# Mutations in a minibinder against adhesion protein FadA

Target, adhesion protein FadA: MKKVGILFMLLSALSFSATSKKSSKTSKKSSKSVETQSVTSRFNQLEAELERLINMEDQEYNKLKATAESAAERLAEKSAQKAQIEEKIAKIEASASNTKSFKAQYGDIIKQYKAVVKSLDAEIRSLTTTVDNFAAIESVKGN

Starting binder: DDDSNSSRVTVLLSFIFEIKLLRKIYRAYKKIIDDDDDDDDVILLLFAYFSFALQILKSRFEKFVSDN

Predicted complex (target, then binder):
């Protein structure tokens, strides 16, 4: 056992022990049974509180799961949008190469579409992080 | 909200591990009681640690839920 963990447990035990010892000093023969029953009853109450915390954790886990599922759906949508805009860029670049007129207008349109792709890339990275973060929690929760 | 989501992930991971530890402590207590292996000092020590750790976990988890 680590010294810090042992010290922490001793401090906690001292607090409860001092209170307990004051109570239990006066009842010798039946005190073991009564003291053990009292601790058992308190332990069961605390276990019930732990079960409540487990249920609350499950609720938060399910919220995060729903967020990750939504993020995965949006990721697929944003990826499809990016592919469509990249195809449009390629078509506009081909059209621009066939004319010397309107060079600035073609350049401006391509620049605007490339800015949209950059924005989509940022969203895709964020959504991917959300999906990956949940996968880490799912791995720990299932084990 | 990547930073907020990452913070929630880290906190939830810690809760998962801490709850697993408290369940192990309760199982150790139940084994002592069920095996009639009457070390009252060990039982009181396990109870004191469980009670303290659960109180801290409960407070942290309630704050986590309130903040999110």
């Amino acid at each position: 056992m680590k010294k810090v963990g042992i010290l922490f447990m001793l401090l906690s035990a001292l607090s409860f022990s001092a209170t307990s010892k004051k109570s239990s000093k006066t009842s010798k023969k039946s005190s073991k049974s009564v003291e053990t029953q009292s601790v058992t009853s308190r332990f069961n109450q605390l276990e019930a509180e732990l079960e409540r915390l487990i249920n609350m954790e499950d609720q938060e886990y399910n919220k995060l799961k729903a967020t990750a599922e939504s993020a995965a759906e949006r990721l697929a949508e944003k990826s499809a949008q990016k592919a469509q805009i990249e195809e449009k860029i390629a078509k506009i670049e081909a059209s621009a190469s066939n004319t010397k007129s309107f060079k600035a207008q073609y350049g401006d349109i391509i620049k605007q579409y490339k800015a949209v792709v950059k924005s989509l890339d940022a969203e895709i990275r964020s959504l991917t992080t959300t999906v990956d973060n949940f996968a880490a929690i799912e791995s720990v929760k299932g084990n | 909200d990547d930073d907020s989501n990452s913070s929630r992930v880290t906190v939830l991971l810690s809760f998962i591990f801490e709850i697993k530890l408290l369940r192990k402590i309760y199982r150790a207590y139940k084994k002592i009681i069920d095996d009639d292996d009457d070390d009252d000092d060990v039982i009181l020590l396990l109870f004191a640690y469980f009670s303290f750790a659960l109180q801290i976990l409960k407070s942290r988890f309630e704050k986590f839920v309130s903040d999110n």

All structures and effects on binding described here were predicted by computation, not measured.

1. The first mutation, D2S, replaced a binder aspartate that touched and hydrogen-bonded to target S126. Predicted binding was unchanged, and the starting design remained the reference. The serine made no lasting contact, which suggests that the original bond contributed little.

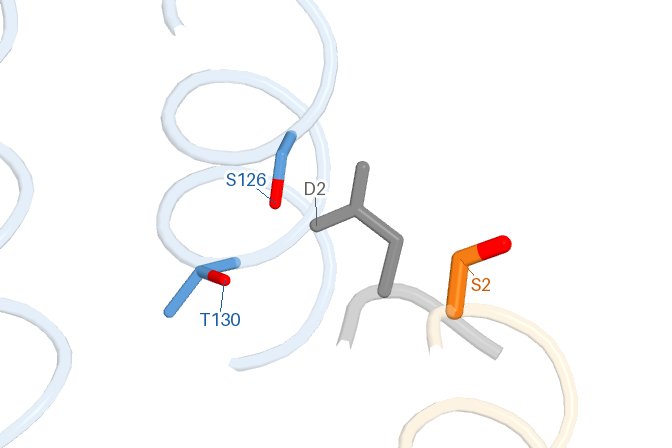
D2S near target S126 and T130, with the old side chain gray, the new one orange and target residues blue. Only one of the repeated predictions is pictured each time, with dashes for its possible hydrogen bonds; the text goes by what most predictions agree on, which may be fewer bonds.

2. N5Y changed an asparagine in the binder's first helix that only grazed target L64, T130 and N133. Predicted affinity rose, and this design became the reference. The tyrosine lay against all three residues and target T67, and hydrogen-bonded to the backbone of L64. Its ring probably filled space that asparagine left open.

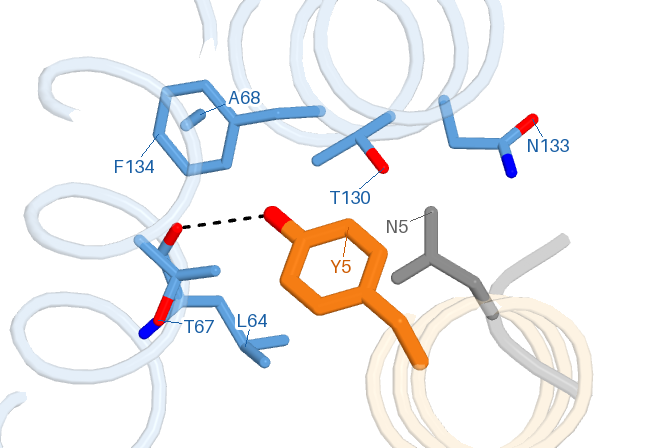
N5Y among target L64, T67, T130 and N133.

3. V65I enlarged a second-helix valine resting on target E60. The step made no difference to predicted binding and was not kept. Although the binder shifted, isoleucine met the same glutamate, so the extra carbon apparently found nothing new to cover.

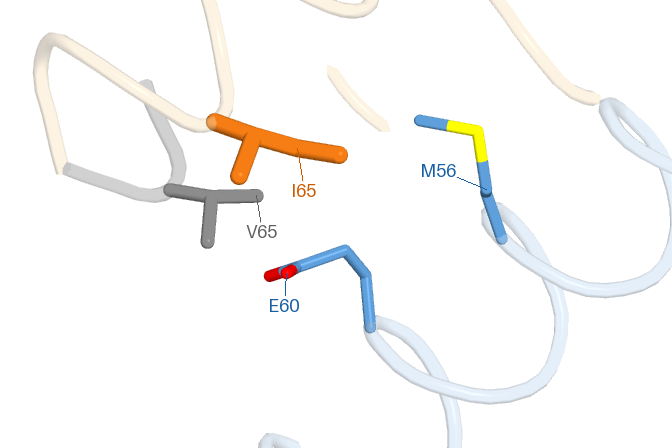
V65I beside target M56 and E60.

4. L44R put a positive charge where a leucine had brushed target R42. Predicted affinity held level, and the reference stood. The arginine formed a salt bridge with target E35, a pairing that may only have repaid the cost of drawing both charges away from water.

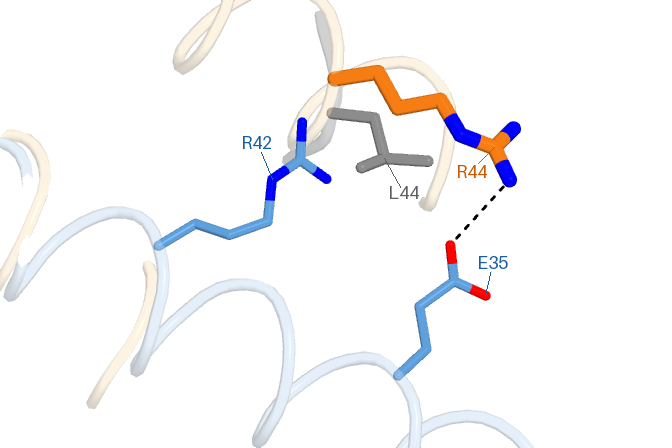
L44R with target E35 and R42.

5. F64M exchanged a ring in marginal contact with target E60 for a flexible chain. With predicted binding unchanged, phenylalanine stayed. Methionine sat more fully against E60, but contacts were both gained and lost along the binder's first helix, possibly cancelling out.

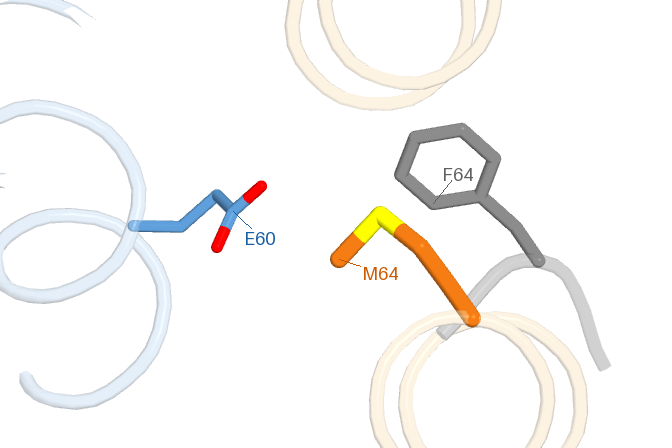
F64M next to target E60.

6. R8E reversed the charge of an arginine that leaned on target L64. The mutation was predicted to impair binding and was dropped. Glutamate scarcely reached L64, and the binder moved. Repulsion from target E60, the arginine's salt-bridge partner in the starting design, is a plausible further cause.

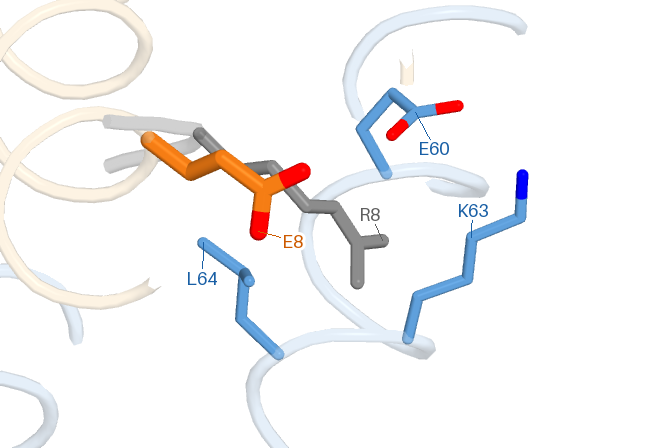
R8E near target E60, K63 and L64.

7. V65Y placed an aromatic ring where valine touched target E60. Predicted affinity neither rose nor fell, so valine remained. The tyrosine contacted target M56 and hydrogen-bonded to its backbone. Together with step 3, this suggests a tolerant position with little to gain.

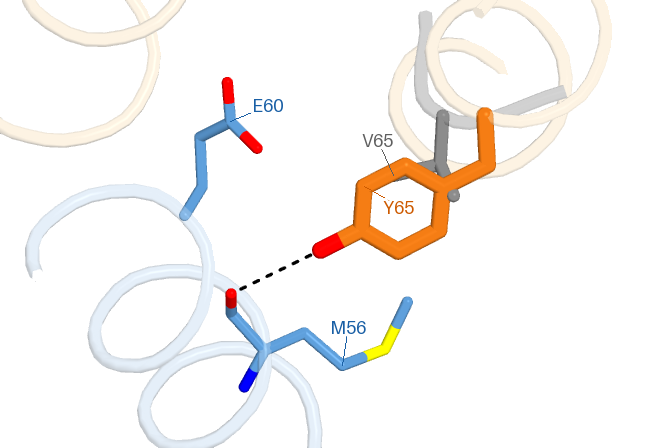
V65Y by target M56 and E60, with the old binder laid onto the new pose.

8. D36Y altered a binder loop residue that skimmed target S24. Predicted binding was unaffected, and the mutation was set aside. The tyrosine found no stable partner, probably because this loop lay outside the main interface.

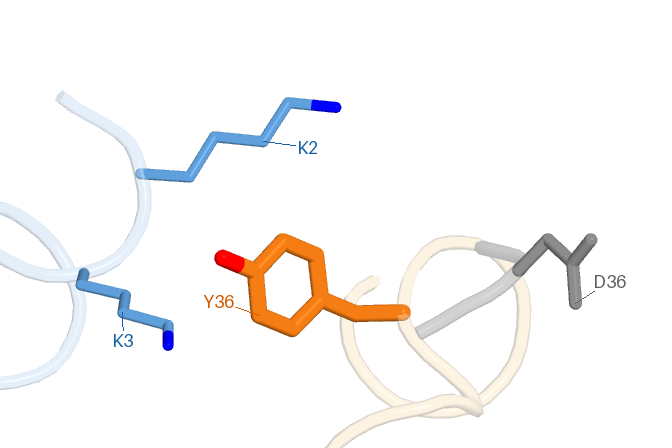
D36Y with target K2 and K3, the old binder superimposed on the new pose.

9. L13W/I25R/Y26V changed three first-helix residues. L13 had touched target I137 and V140, I25 had touched target L10 and L11, and Y26 had covered target F43 and E47, with a hydrogen bond to the latter. Predicted affinity fell, and the reference was retained. W13 kept the leucine's partners, but R25 had none, and V26 reached only target L46. Losing the ring and the isoleucine's nonpolar contacts could explain the fall, although no mutation was tested alone.

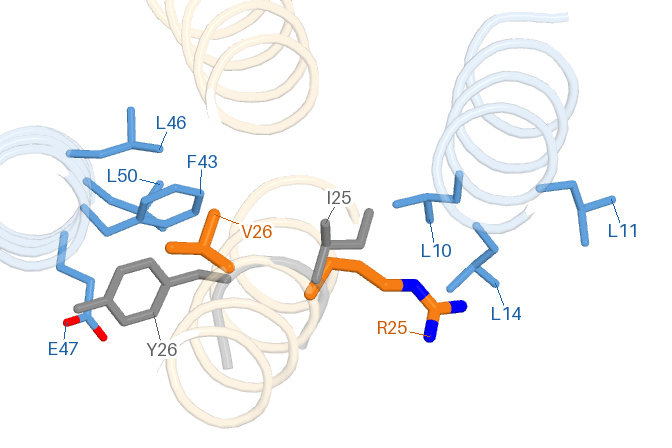
Y26V and I25R with target L10, L11, F43, L46 and E47.

10. Y5F removed the hydroxyl from the tyrosine that was bonded to the backbone of target L64. Predicted binding stayed about the same, and tyrosine was kept. Phenylalanine lost the bond but preserved contact with target L64, T67, T130 and N133 and added F134. The gain in step 2 therefore probably came mainly from the ring.

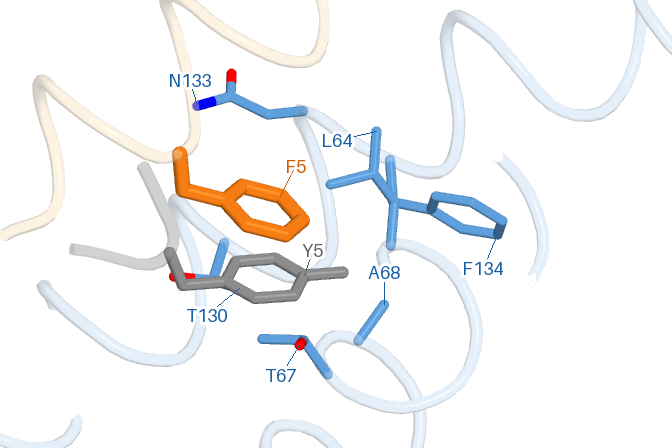
Y5F among target L64, T67, T130, N133 and F134.

11. Y5W substituted a larger ring for the same tyrosine, between target L64, T67, T130 and N133. The result was a tie in predicted affinity, leaving the reference in place. In a shifted pose, tryptophan touched the first three and hydrogen-bonded to the backbone of T130. The site seemed to accept any of the three large aromatic residues.

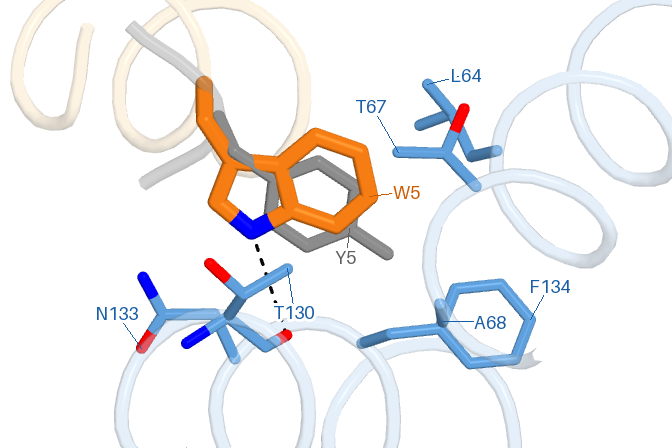
Y5W among target L64, T67, T130 and N133.

12. L12F replaced a leucine lying against target E60, Y61 and L64. This step was predicted to improve binding and supplied the new reference. Phenylalanine held those contacts and extended to target E57 and I137, while the binder repositioned and its I16 lost hold of E57. The broader ring likely helped by spanning two stretches of the target that are distant in sequence.

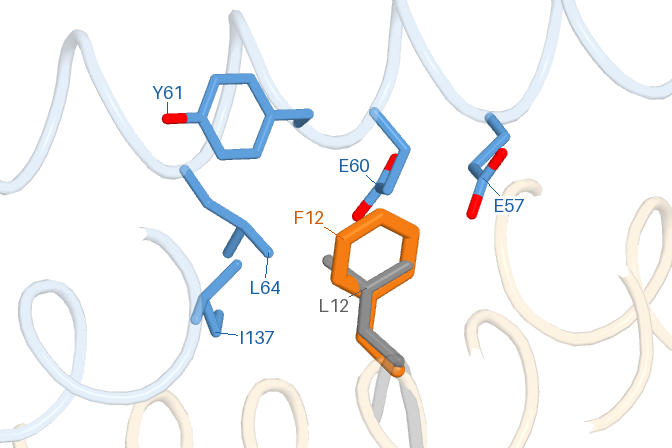
L12F with target E57, E60, Y61, L64 and I137, the old binder overlaid on the new pose.

13. V9N/D40N/E62I replaced a valine touching target N133 and I137, an aspartate close to the like charge of target E35, and a glutamate resting on target M56. Predicted binding was reduced, and all three mutations were discarded. N40 hydrogen-bonded to E35 and I62 still met M56, but binder N9 and Y5 both lacked contact with N133. A polar amide against nonpolar I137 may have been costly, though its effect was not isolated.

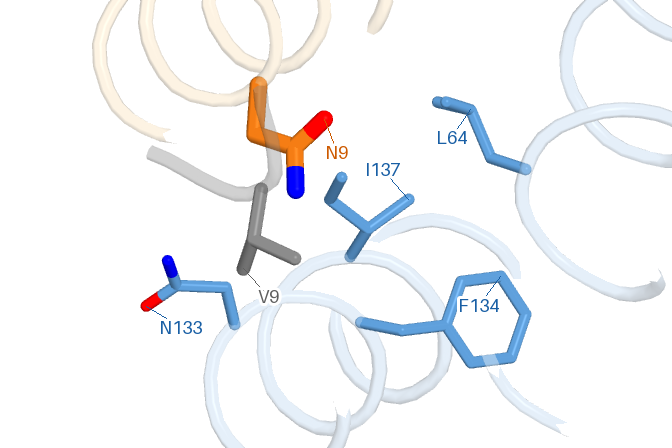
V9N near target L64, N133, F134 and I137.

14. R23M/I43M/F50Y involved an arginine on target L50 and I54, an isoleucine on target V39 and a phenylalanine on target L46. No change in predicted affinity followed, and the set was not adopted. M23 kept both partners, M43 lost contact, and Y50 added target L10 to L46. Gains and losses may have balanced, with methionine standing in for the arginine's hydrocarbon stem.

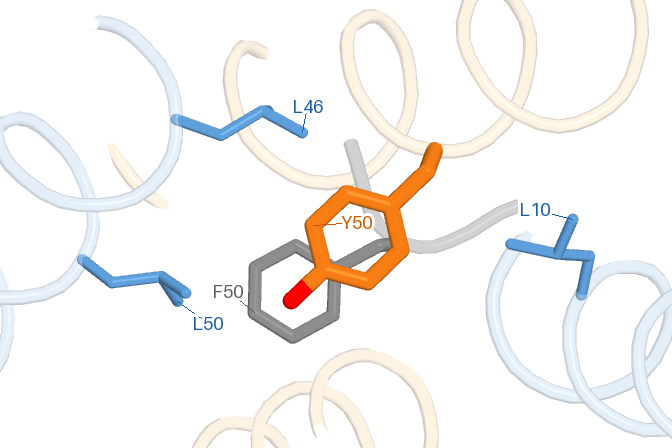
F50Y with target L10, L46 and L50.

15. D2S/V9A/Y29F changed the aspartate bonded to target S126, the valine on target N133 and I137, and a tyrosine that only grazed target F43 and L46. Predicted binding was improved, and all three entered the reference. This time S2 kept the bond to S126, while A9 touched only I137 and F29 settled onto F43. The binder shifted, bringing its I16 against target K141. Since D2S alone had been neutral in an earlier design, a small nonpolar residue at 9 or closer packing at 29 may have mattered, but their contributions cannot be separated.

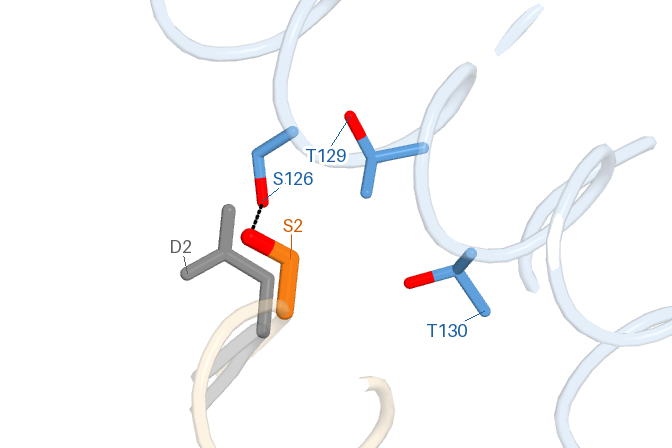
D2S beside target S126, T129 and T130.

16. F12M/A48N/F61L replaced the ring spanning target E57, E60, Y61, L64 and I137, an alanine with no regular partner, and a ring on target L53, M56, E57 and E60. Predicted affinity fell, so the reference stood. M12 kept only E60 and L64, N48 brushed target R42, and L61 lost E60. The salt bridge from binder R8 to E60 also disappeared. Reduced aromatic coverage is a likely cause, though neither ring was removed alone.

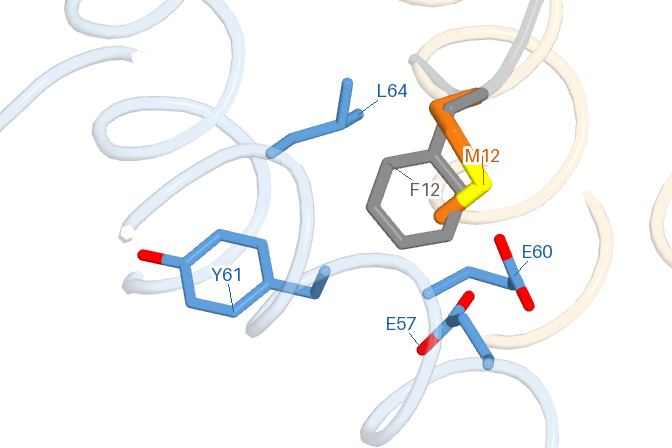
F12M with target E57, E60, Y61 and L64, the old binder placed on the new pose.

17. Y5H/K30H/F50L changed the tyrosine set among target L64, T67, T130 and N133, a lysine skimming target F43 and E47, and the phenylalanine on target L46. The combination was predicted to impair binding severely and was rejected. H5 retained only a faint contact with N133, and binder S2 and S6 lost their hydrogen bonds to target S126 and N133. H30 touched F43, and binder L50 still met L46. The losses clustered around position 5, which suggests, without proving, that the smaller, more polar histidine was chiefly responsible.

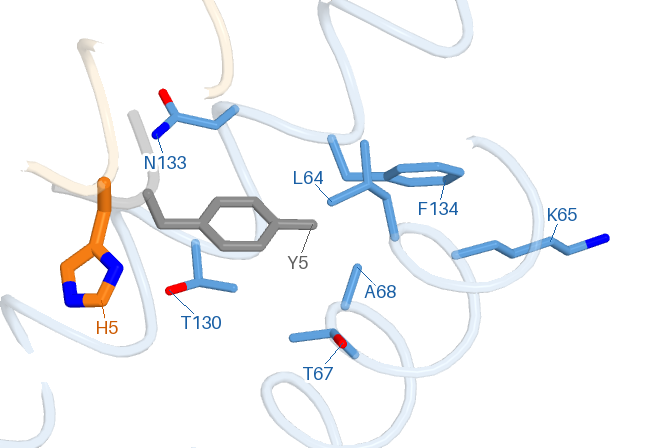
Y5H among target L64, T67, T130 and N133.

The best design came from step 15 and carried D2S/N5Y/V9A/L12F/Y29F. Its interface was modelled with confidence, and its predicted binding was far better than that of the starting design.

Final binder: DSDSYSSRATVFLSFIFEIKLLRKIYRAFKKIIDDDDDDDDVILLLFAYFSFALQILKSRFEKFVSDN

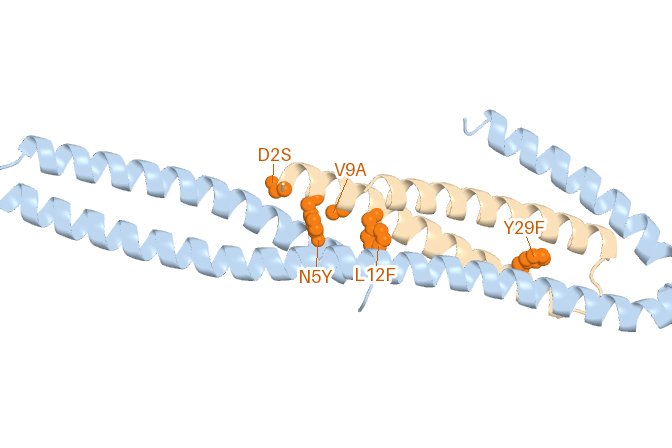
The final complex, with the target pale blue, the binder pale orange and side chains that differ from the start as orange spheres.

The predictions favored large aromatic side chains laid across FadA's helices. The clearest evidence came from binder position 5, where tyrosine, phenylalanine or tryptophan fitted among target L64, T67 and T130, and position 12, where phenylalanine bridged target Y61, L64 and I137. Arginine at 8 suited the neighborhood of target E60. Combined mutations gave weaker support to a small nonpolar residue at 9 against target I137, rings at 26 and 29 against target F43, and a ring at 61 along target L53 to E60.

The models disfavored a negative charge at binder position 8 and, less certainly, histidine at 5, asparagine at 9, arginine at 25 and loss of the rings at 12, 26 or 61. An added salt bridge at 44 or hydrogen bond at 65 brought no predicted gain.